The target is the ATP synthase epsilon chain.

Target sequence: MELHLNLVSMTHKNICEKIKSIKVPGIEGGLNIYPQHTPLLTTIKPGIISITKSNNTIKNIYISSGILEVQPFLITILGKTVLQKKDIDAEKTKKNIFIIKKYINNTQLFSKKIKMLHELEKQLAQLKLLNISNI

Starting binder sequence: MTVKEKAKQLVEEREEKINLDGKTFEEVYEAAEEVVDVLEEAVPVKKEMVLEMFKDDEPEKQLGFFRKVAAMLIKHLKKVANS

In silico complex, binder last:
């Protein structure tokens, strides 16, 4: 049994295919979704989506935020920013992490600290995707 | 109230206000708050996080994305209500 995945993003990265399963970074925790999952509507936090394809290979992608709808045989993801490993500049990501951490340590404004922590979460997820094995 | 009963209530009371199919930009803009309110009632998330998802550099793309979210919300609520 397989799932239909329909992932549509504002960055024009679209995925429409049959898959075996998908792992999504949901706001309340990681979600492993297989066929016949009960209906679910939730939001996606910054992290990595892991797609197990019909041939058992795994495709990993970054998502910044989005909405996930689950039906027994259909997964719909509306994503804001979706990036593949090839879309991420490793040196720029590392530089951004360093700058953000330095800013967080030096700011006393709570609202700015919260915004920068959110951006840090995004950068850390992108770096995590770069470190996943290509084998 | 059960999740099914809540979904039925939202569909019965709110669908017409959040159904954005065929509506003008002005009508969609005016409906934005109602869509977010319904979404927050259906999904355990903070309103601010949902509103951030709808922000974008290109207003017409933001509005298009917002229409898709509203359509997805209605479809989901109807499925839950009838499950």
């Amino acid at each position: 049994m397989e799932l239909h995945l329909n992932l549509v993003s504002m960055t024009h990265k679209n995925i429409c295919e049959k898959i075996k399963s998908i792992k999504v970074p949901g706001i309340e925790g990681g979600l492993n979704i297989y066929p016949q999952h009960t209906p679910l509507l939730t939001t996606i936090k910054p992290g990595i989506i892991s797609i197990t394809k019909s041939n058992n290979t795994i495709k990993n992608i970054y998502i910044s935020s989005g909405i996930l709808e689950v039906q027994p045989f259909l997964i719909t993801i509306l994503g804001k920013t979706v990036l593949q490993k090839k879309d991420i500049d490793a040196e720029k990501t590392k530089k951004n992490i360093f700058i953000i951490k330095k800013y967080i340590n030096n700011t006393q404004l709570f609202s700015k600290k919260i915004k920068m922590l959110h951006e840090l979460e995004k950068q850390l997820a992108q770096l995590k995707l770069l470190n996943i094995s290509n084998i | 109230m059960t999740v099914k009963e809540k979904a039925k209530q939202l569909v019965e009371e709110r669908e017409e206000k959040i159904n954005l199919d065929g509506k003008t930009f002005e009508e969609v803009y005016e409906a934005a708050e109602e869509v977010v309110d319904v979404l927050e009632e259906a999904v355990p998330v903070k309103k601010e996080m949902v509103l951030e998802m709808f922000k974008d550099d290109e207003p017409e793309k933001q509005l298009g994305f917002f229409r898709k979210v509203a359509a997805m919300l209605i479809k989901h609520l109807k499925k839950v209500a009838n499950s």

All the structures and binding effects here are computed estimates, and none has been tested by experiment.

## Variant 1: E52Y and K79T

We alter the binder by E52Y and K79T, and its predicted grip stays about as it was. In helix 3, E52 makes a backbone hydrogen bond with target K80, whereas tyrosine only grazes target K80 and H118. In helix 4, K79 rests against target Q71, while threonine hydrogen-bonds to it and meets target P39. Binder V43 also loses touch with target T42. Gains and losses may cancel, and the starting design remains our reference.

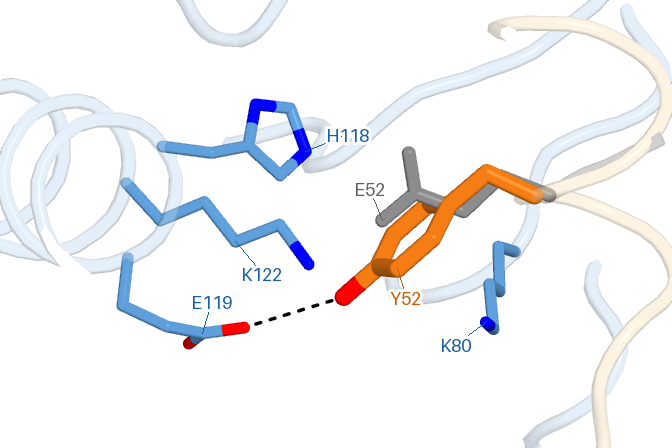
E52Y near target K80, H118, E119 and K122, with the old side chain gray, the new one orange and target residues blue. Dashes in these pictures mark polar contacts in a single prediction; only those that persist from model to model count as bonds in the text.

## Variant 2: M72Q

The M72Q variant looks like a worse binder than the reference in the model. M72, in helix 4, lies across target L41, I67, E69, T76 and L78, a largely nonpolar patch. With glutamine, the binder has no reliable placement. The side chain is similar in length, but its polar amide is probably costly to bury here. We keep methionine.

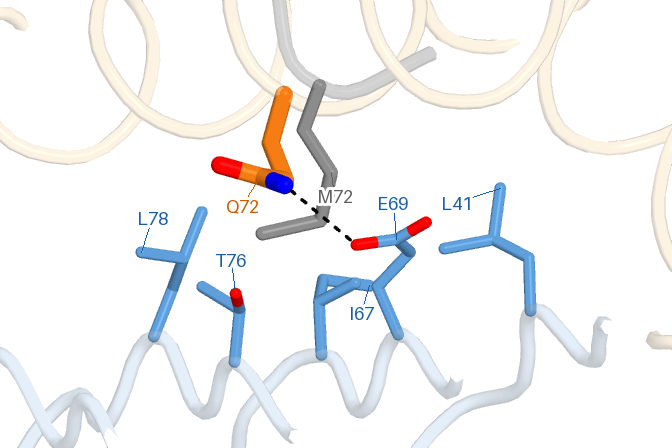
M72Q with target L41, I67, E69, T76 and L78.

## Variant 3: F65S

Per the model, binding after F65S moves upward. The phenylalanine in helix 4 sits against target M10, L78 and G79, while serine merely brushes target V8.

Why would giving up contact help? Look at the other end of the interface. Binder P44 gains a backbone hydrogen bond with target T42, V45 moves from target T43 to L41, and M49 reaches target T43, although binder V43 and H76 lose contact with target T42 and P39, respectively. Perhaps removing the ring lets the whole binder settle better. F65S is carried forward as the new reference.

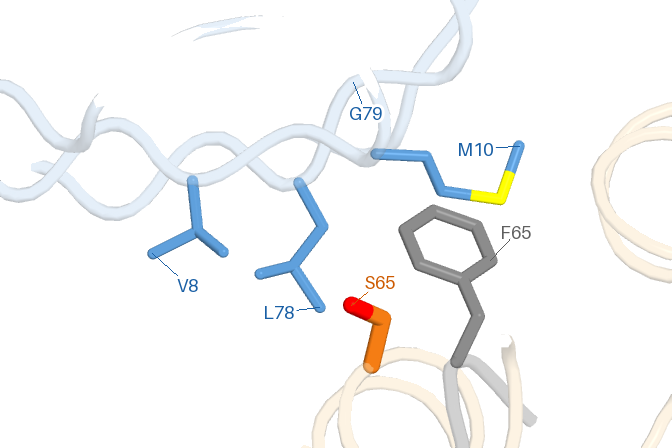
F65S with target V8, M10, L78 and G79.

## Variant 4: K46R

Next we alter the binder by K46R, and its modelled grip loosens. The loop lysine leans on target I27, but the arginine meets target Q71, with the binder docked differently. The charge is the same, so the broader tip of arginine may be what disfavors the original arrangement. Lysine stays.

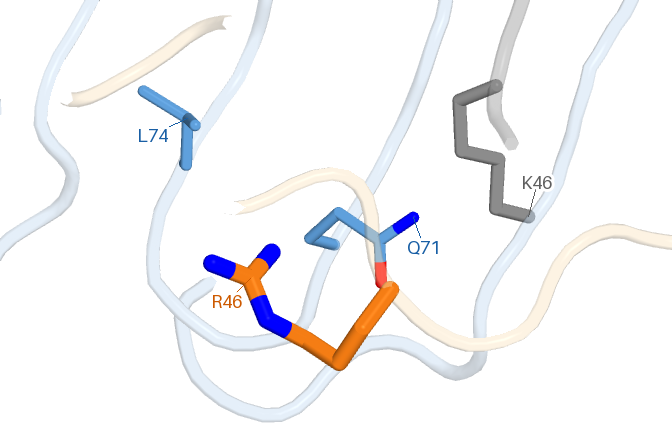
K46R with target Q71 and L74, the old binder laid onto the new pose.

## Variant 5: P44A and F54I

The variant with P44A and F54I is predicted to be a far worse binder than the reference. Loop residue P44 nestles against target E28 and T42, with a backbone hydrogen bond to T42, and F54 in helix 3 contacts target M10. After the changes, the model finds no dependable docking. Alanine may relax a loop that proline holds in shape, and isoleucine lacks the ring's reach, but we cannot separate these effects. Both are dropped.

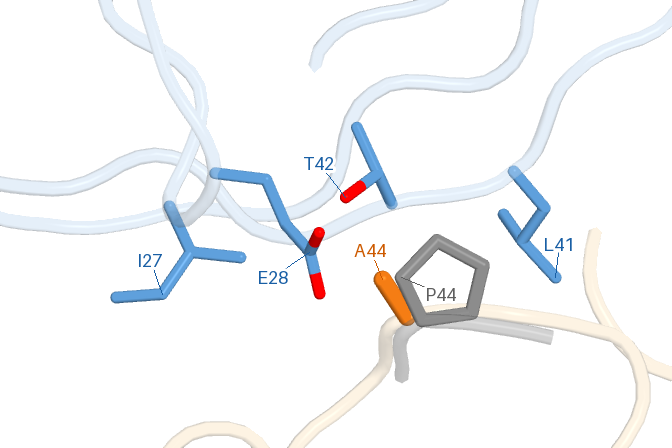
P44A with target I27, E28, L41 and T42.

## Variant 6: M49H and V69Y

After M49H and V69Y, computed binding falls sharply. M49 in helix 3 touches target I27, T43 and I44, and V69 in helix 4 fits against target I67 and L78. The variant's placement is uncertain. Histidine is stiffer and more polar than methionine, and tyrosine is much larger than valine, so either could spoil these nonpolar contacts. The reference stands.

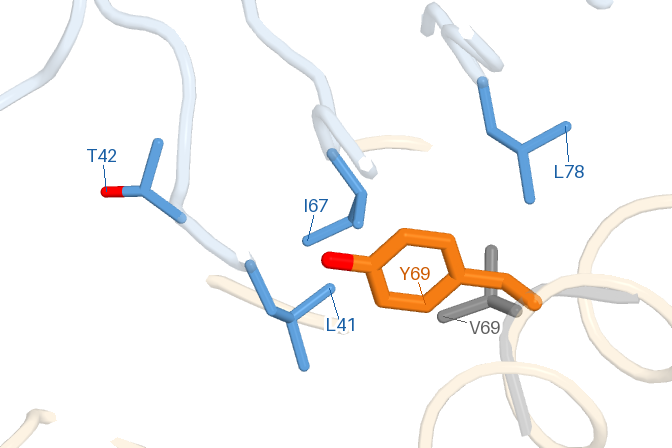
V69Y with target L41, T42, I67 and L78, the variant laid onto the reference pose.

## Variant 7: G22K

The binder is altered by G22K, and its predicted grip is greatly loosened. G22 sits in a loop with no lasting target contact, yet the variant has no convincing bound position. The contacts don't explain this. Glycine allows backbone turns that other residues resist, so the binder's own fold may depend on it. We keep it.

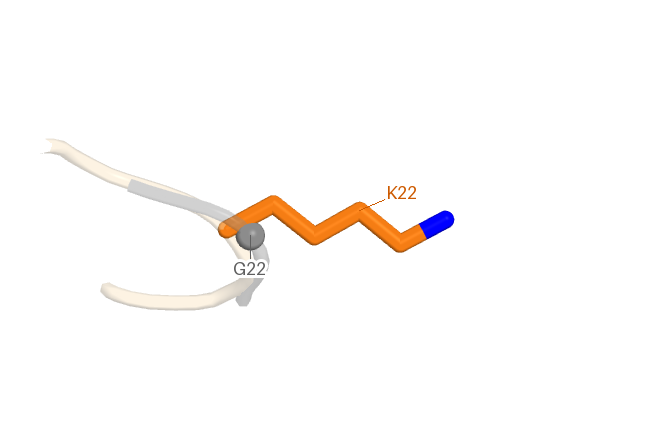
G22K, the variant laid onto the reference pose, with no target residue close enough to draw.

## Variant 8: L39I

The L39I variant looks, in the model, like a much worse binder than the reference. L39 in helix 2 only skims target L41, and with isoleucine the docking becomes unreliable. So light a contact hardly accounts for that. Isoleucine branches closer to the backbone and might disturb the packing between the binder's helices. Leucine stays.

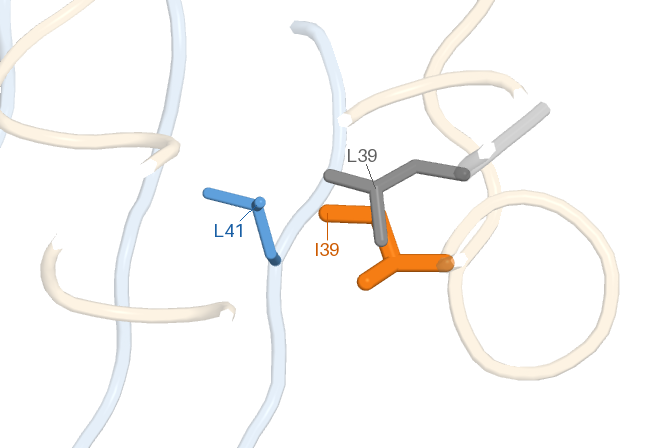
L39I beside target L41.

## Variant 9: K46V and M53D

Per the model, binding after K46V and M53D moves far downward. Loop residue K46 contacts target I27. M53, in helix 3, stretches over target G66, I67, G79 and K80, with a backbone hydrogen bond to K80. The variant finds no secure position. Glycines leave a shallow surface that a long nonpolar side chain can cover, and a short, charged aspartate seems ill suited to it, though valine may share the blame. Neither change is kept.

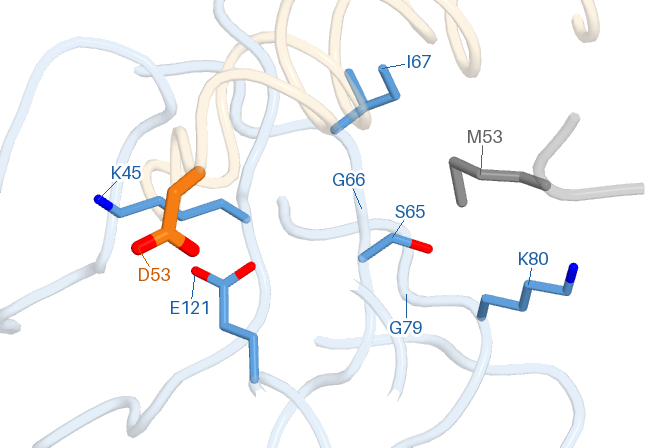
M53D with target G66, I67, G79 and K80, the variant laid onto the reference pose.

## Variant 10: E15K

We alter the binder by E15K, and its expected grip weakens greatly. E15 in helix 1 has no persistent contact with the target, but with lysine the model cannot place the binder with certainty. The interface offers no explanation, although reversing a charge could upset the binder's internal electrostatics. Glutamate stays.

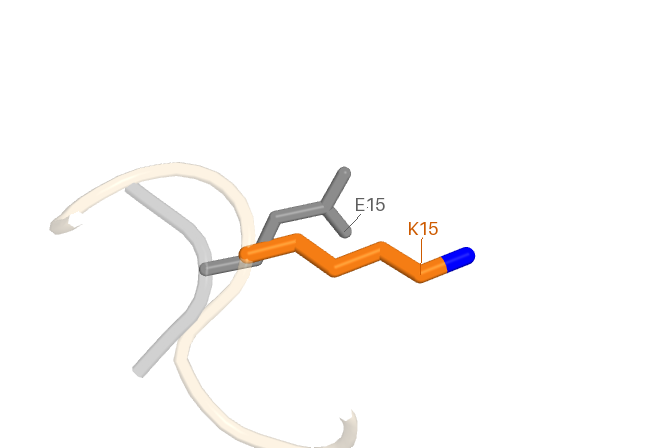
E15K, the variant laid onto the reference pose, with no target residue near enough to show.

## Variant 11: M53D and D56N

The variant carrying M53D and D56N is predicted to bind far worse than the reference. Aspartate again replaces the methionine covering target G66, I67 and G79, while asparagine removes a loop charge that lightly touches target K80. No trustworthy complex emerges. Two poor results sharing M53D cast suspicion on it, but neither isolates it. The reference is unchanged.

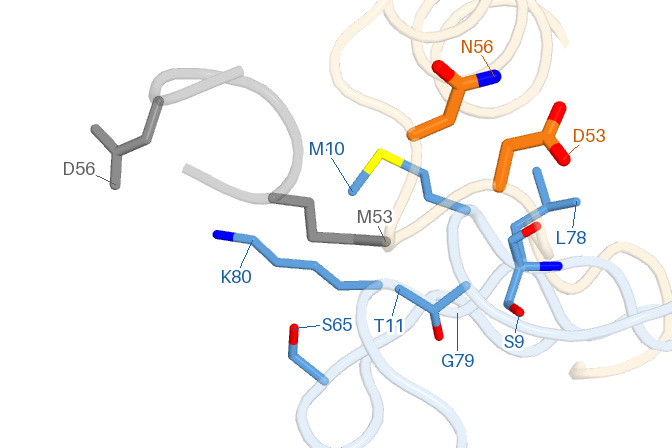
M53D and D56N with target M10, G79 and K80, the variant laid onto the reference pose.

## Variant 12: F54L and K79A

Computed binding after F54L and K79A moves downward. F54 touches target M10, and binder K79 hydrogen-bonds to target Q71. Neither shorter replacement keeps a regular target contact. Binder M53 picks up target M10 and binder K68 meets target V8, but these gains apparently fail to repay the losses. We keep both original residues.

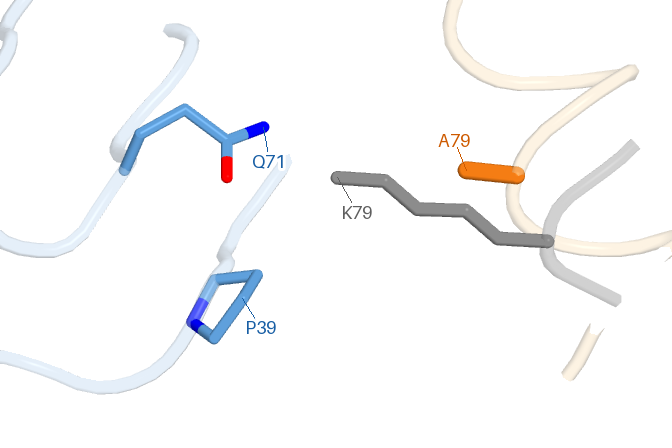
K79A with target P39 and Q71.

## Variant 13: M53E

The binder is altered by M53E alone, and its modelled grip is much loosened. In place of methionine's fit over target G66, I67, G79 and K80, we get no well-defined docking. This time position 53 is isolated. Glutamate has more reach than aspartate and still fares badly, suggesting that the site wants a nonpolar side chain despite the target lysine nearby. Methionine stays.

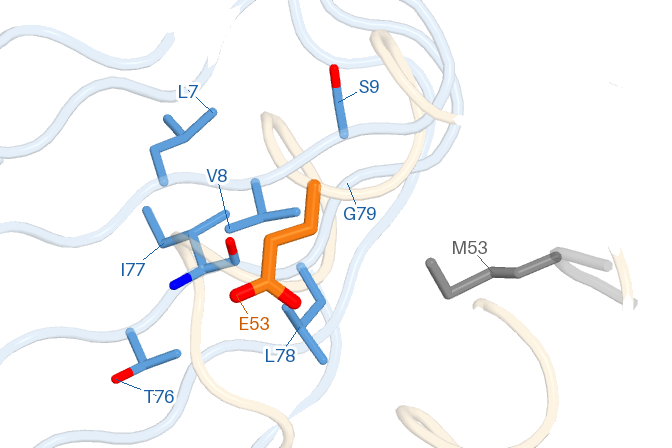
M53E with target V8, T76, L78 and G79, the variant laid onto the reference pose.

## Variant 14: K68L and M72R

The variant with K68L and M72R looks like a worse binder than the reference in the prediction. In helix 4, K68 grazes target V8 and L78, while leucine makes no consistent contact. M72 lies against target I67, E69 and L78, whereas arginine forms a salt bridge with E69 in a different binding orientation. As with M72Q, losing nonpolar coverage may be the cost, though K68L could contribute. Both changes are set aside.

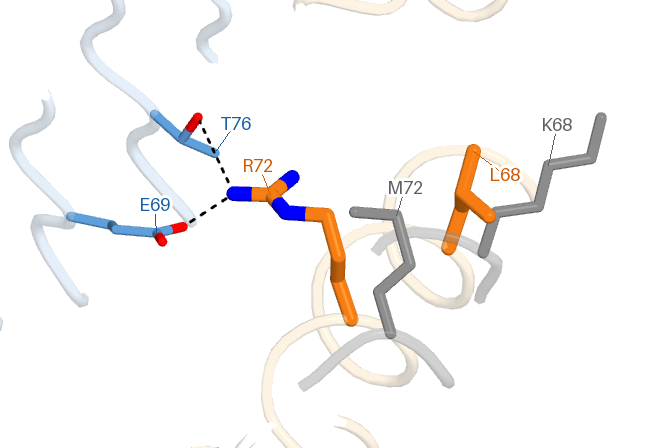
M72R and K68L with target E69 and T76, the old binder laid onto the new pose.

## Variant 15: P44T and F54L

Per the model, binding after P44T and F54L drops steeply. The proline against target E28 and T42 and the ring against target M10 are both replaced, and the binder's position becomes doubtful. F54L did less harm when paired with K79A, which hints that proline matters, without proving it. We stay with the reference.

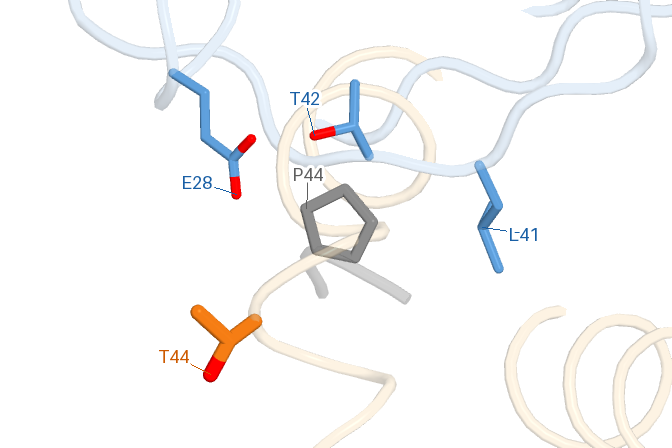
P44T with target E28, L41 and T42, the variant laid onto the reference pose.

## Variant 16: M53T and F54I

We alter the binder by M53T and F54I, and its predicted grip is far looser. The binder docks differently. Position 53 leaves target G66, I67, G79 and K80 to brush target H4, N6 and L74, and position 54 trades target M10 for N6 and V8. These shorter, branched side chains probably cannot cover the original surface, and both are less comfortable in a helix. Neither is kept.

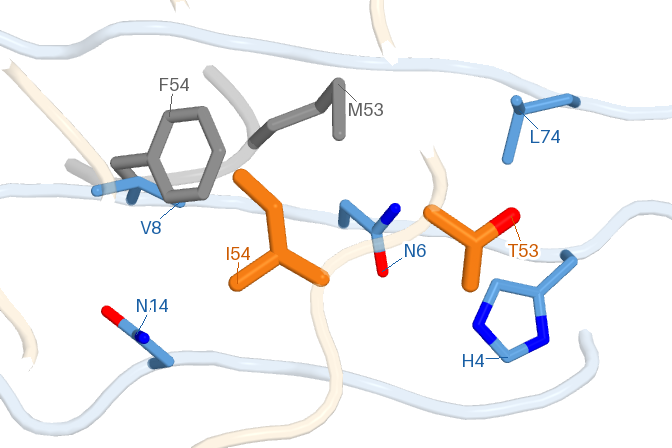
M53T and F54I with target H4, N6, V8 and L74, the old binder laid onto the new pose.

## Variant 17: M49K

The M49K variant looks like a far worse binder than the reference, by computation. Methionine lies against target I27, T43 and I44, and with lysine no firm placement is found. Both are long and flexible, so the likely problem is a charged tip on a mostly nonpolar surface. M49 stays.

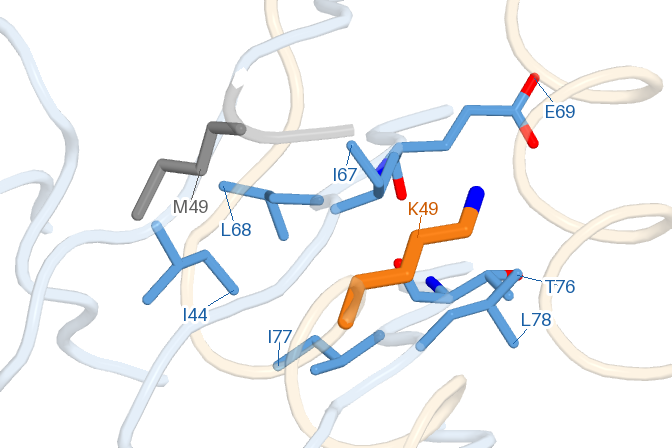
M49K with target I44, I67, E69 and L78, the variant laid onto the reference pose.

## Variant 18: S65N and R67K

Per the model, binding after S65N and R67K moves strongly upward. Both sit in helix 4. Binder S65 only brushes target V8, while asparagine rests against target M10. Neither arginine nor lysine at binder position 67 holds a target contact. Elsewhere, binder V45 gains target T42 and binder L73 gains target I67. Asparagine may restore contact with M10 without phenylalanine's bulk, but an indirect contribution from R67K remains possible. Both are carried forward.

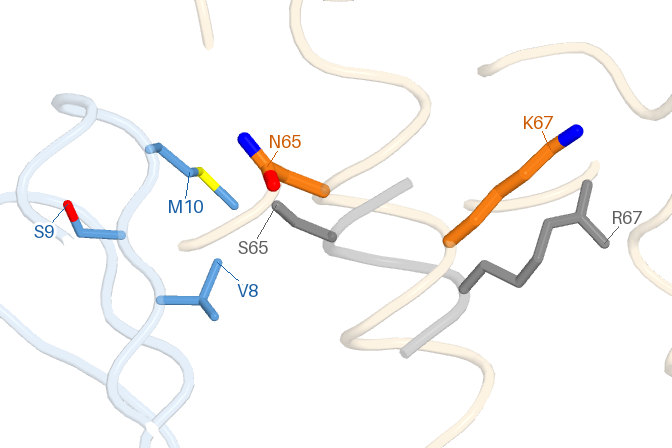
S65N and R67K with target V8, S9 and M10.

## The resulting design

Variant 18 is the best overall. It differs from the start by F65N and R67K, has a confidently modelled interface, and is predicted to bind far better.

Final binder sequence: MTVKEKAKQLVEEREEKINLDGKTFEEVYEAAEEVVDVLEEAVPVKKEMVLEMFKDDEPEKQLGNFKKVAAMLIKHLKKVANS

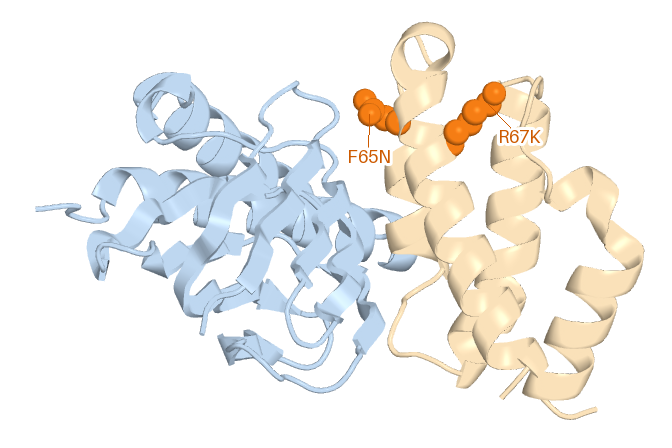
The final complex, with the target pale blue, the binder pale orange and side chains that differ from the start as orange spheres.

So what does this target want? The predictions favor nonpolar coverage of its exposed strands and neighboring loops. Binder M49 covers target I27 and T43, M53 covers target G66, I67 and G79, and M72 covers target L41, T76 and L78. Single changes support methionine at each position. Binder V50, V69 and L73 fill in around target I67 and L78.

Polar contacts frame this center. Binder P44 and K46 use backbone hydrogen bonds with target T42 and T43, and binder E52 and K55 do so with target K80. Binder E52 also pairs with target K122, despite the like charge of E119 nearby, and binder K75 and H76 engage target E69. Around target M10, binder Q62 hydrogen-bonds to the backbone while N65 and F66 lie alongside, and the predictions favor a modest polar side chain at binder position 65 over phenylalanine.

They disfavor polar or charged replacements for those methionines, and arginine at binder position 46. They also favor keeping binder P44, F54 and V69, though that evidence comes only from paired changes. Finally, they favor leaving binder E15, G22 and L39 alone, since a residue can matter to predicted binding while making little or no contact with the target.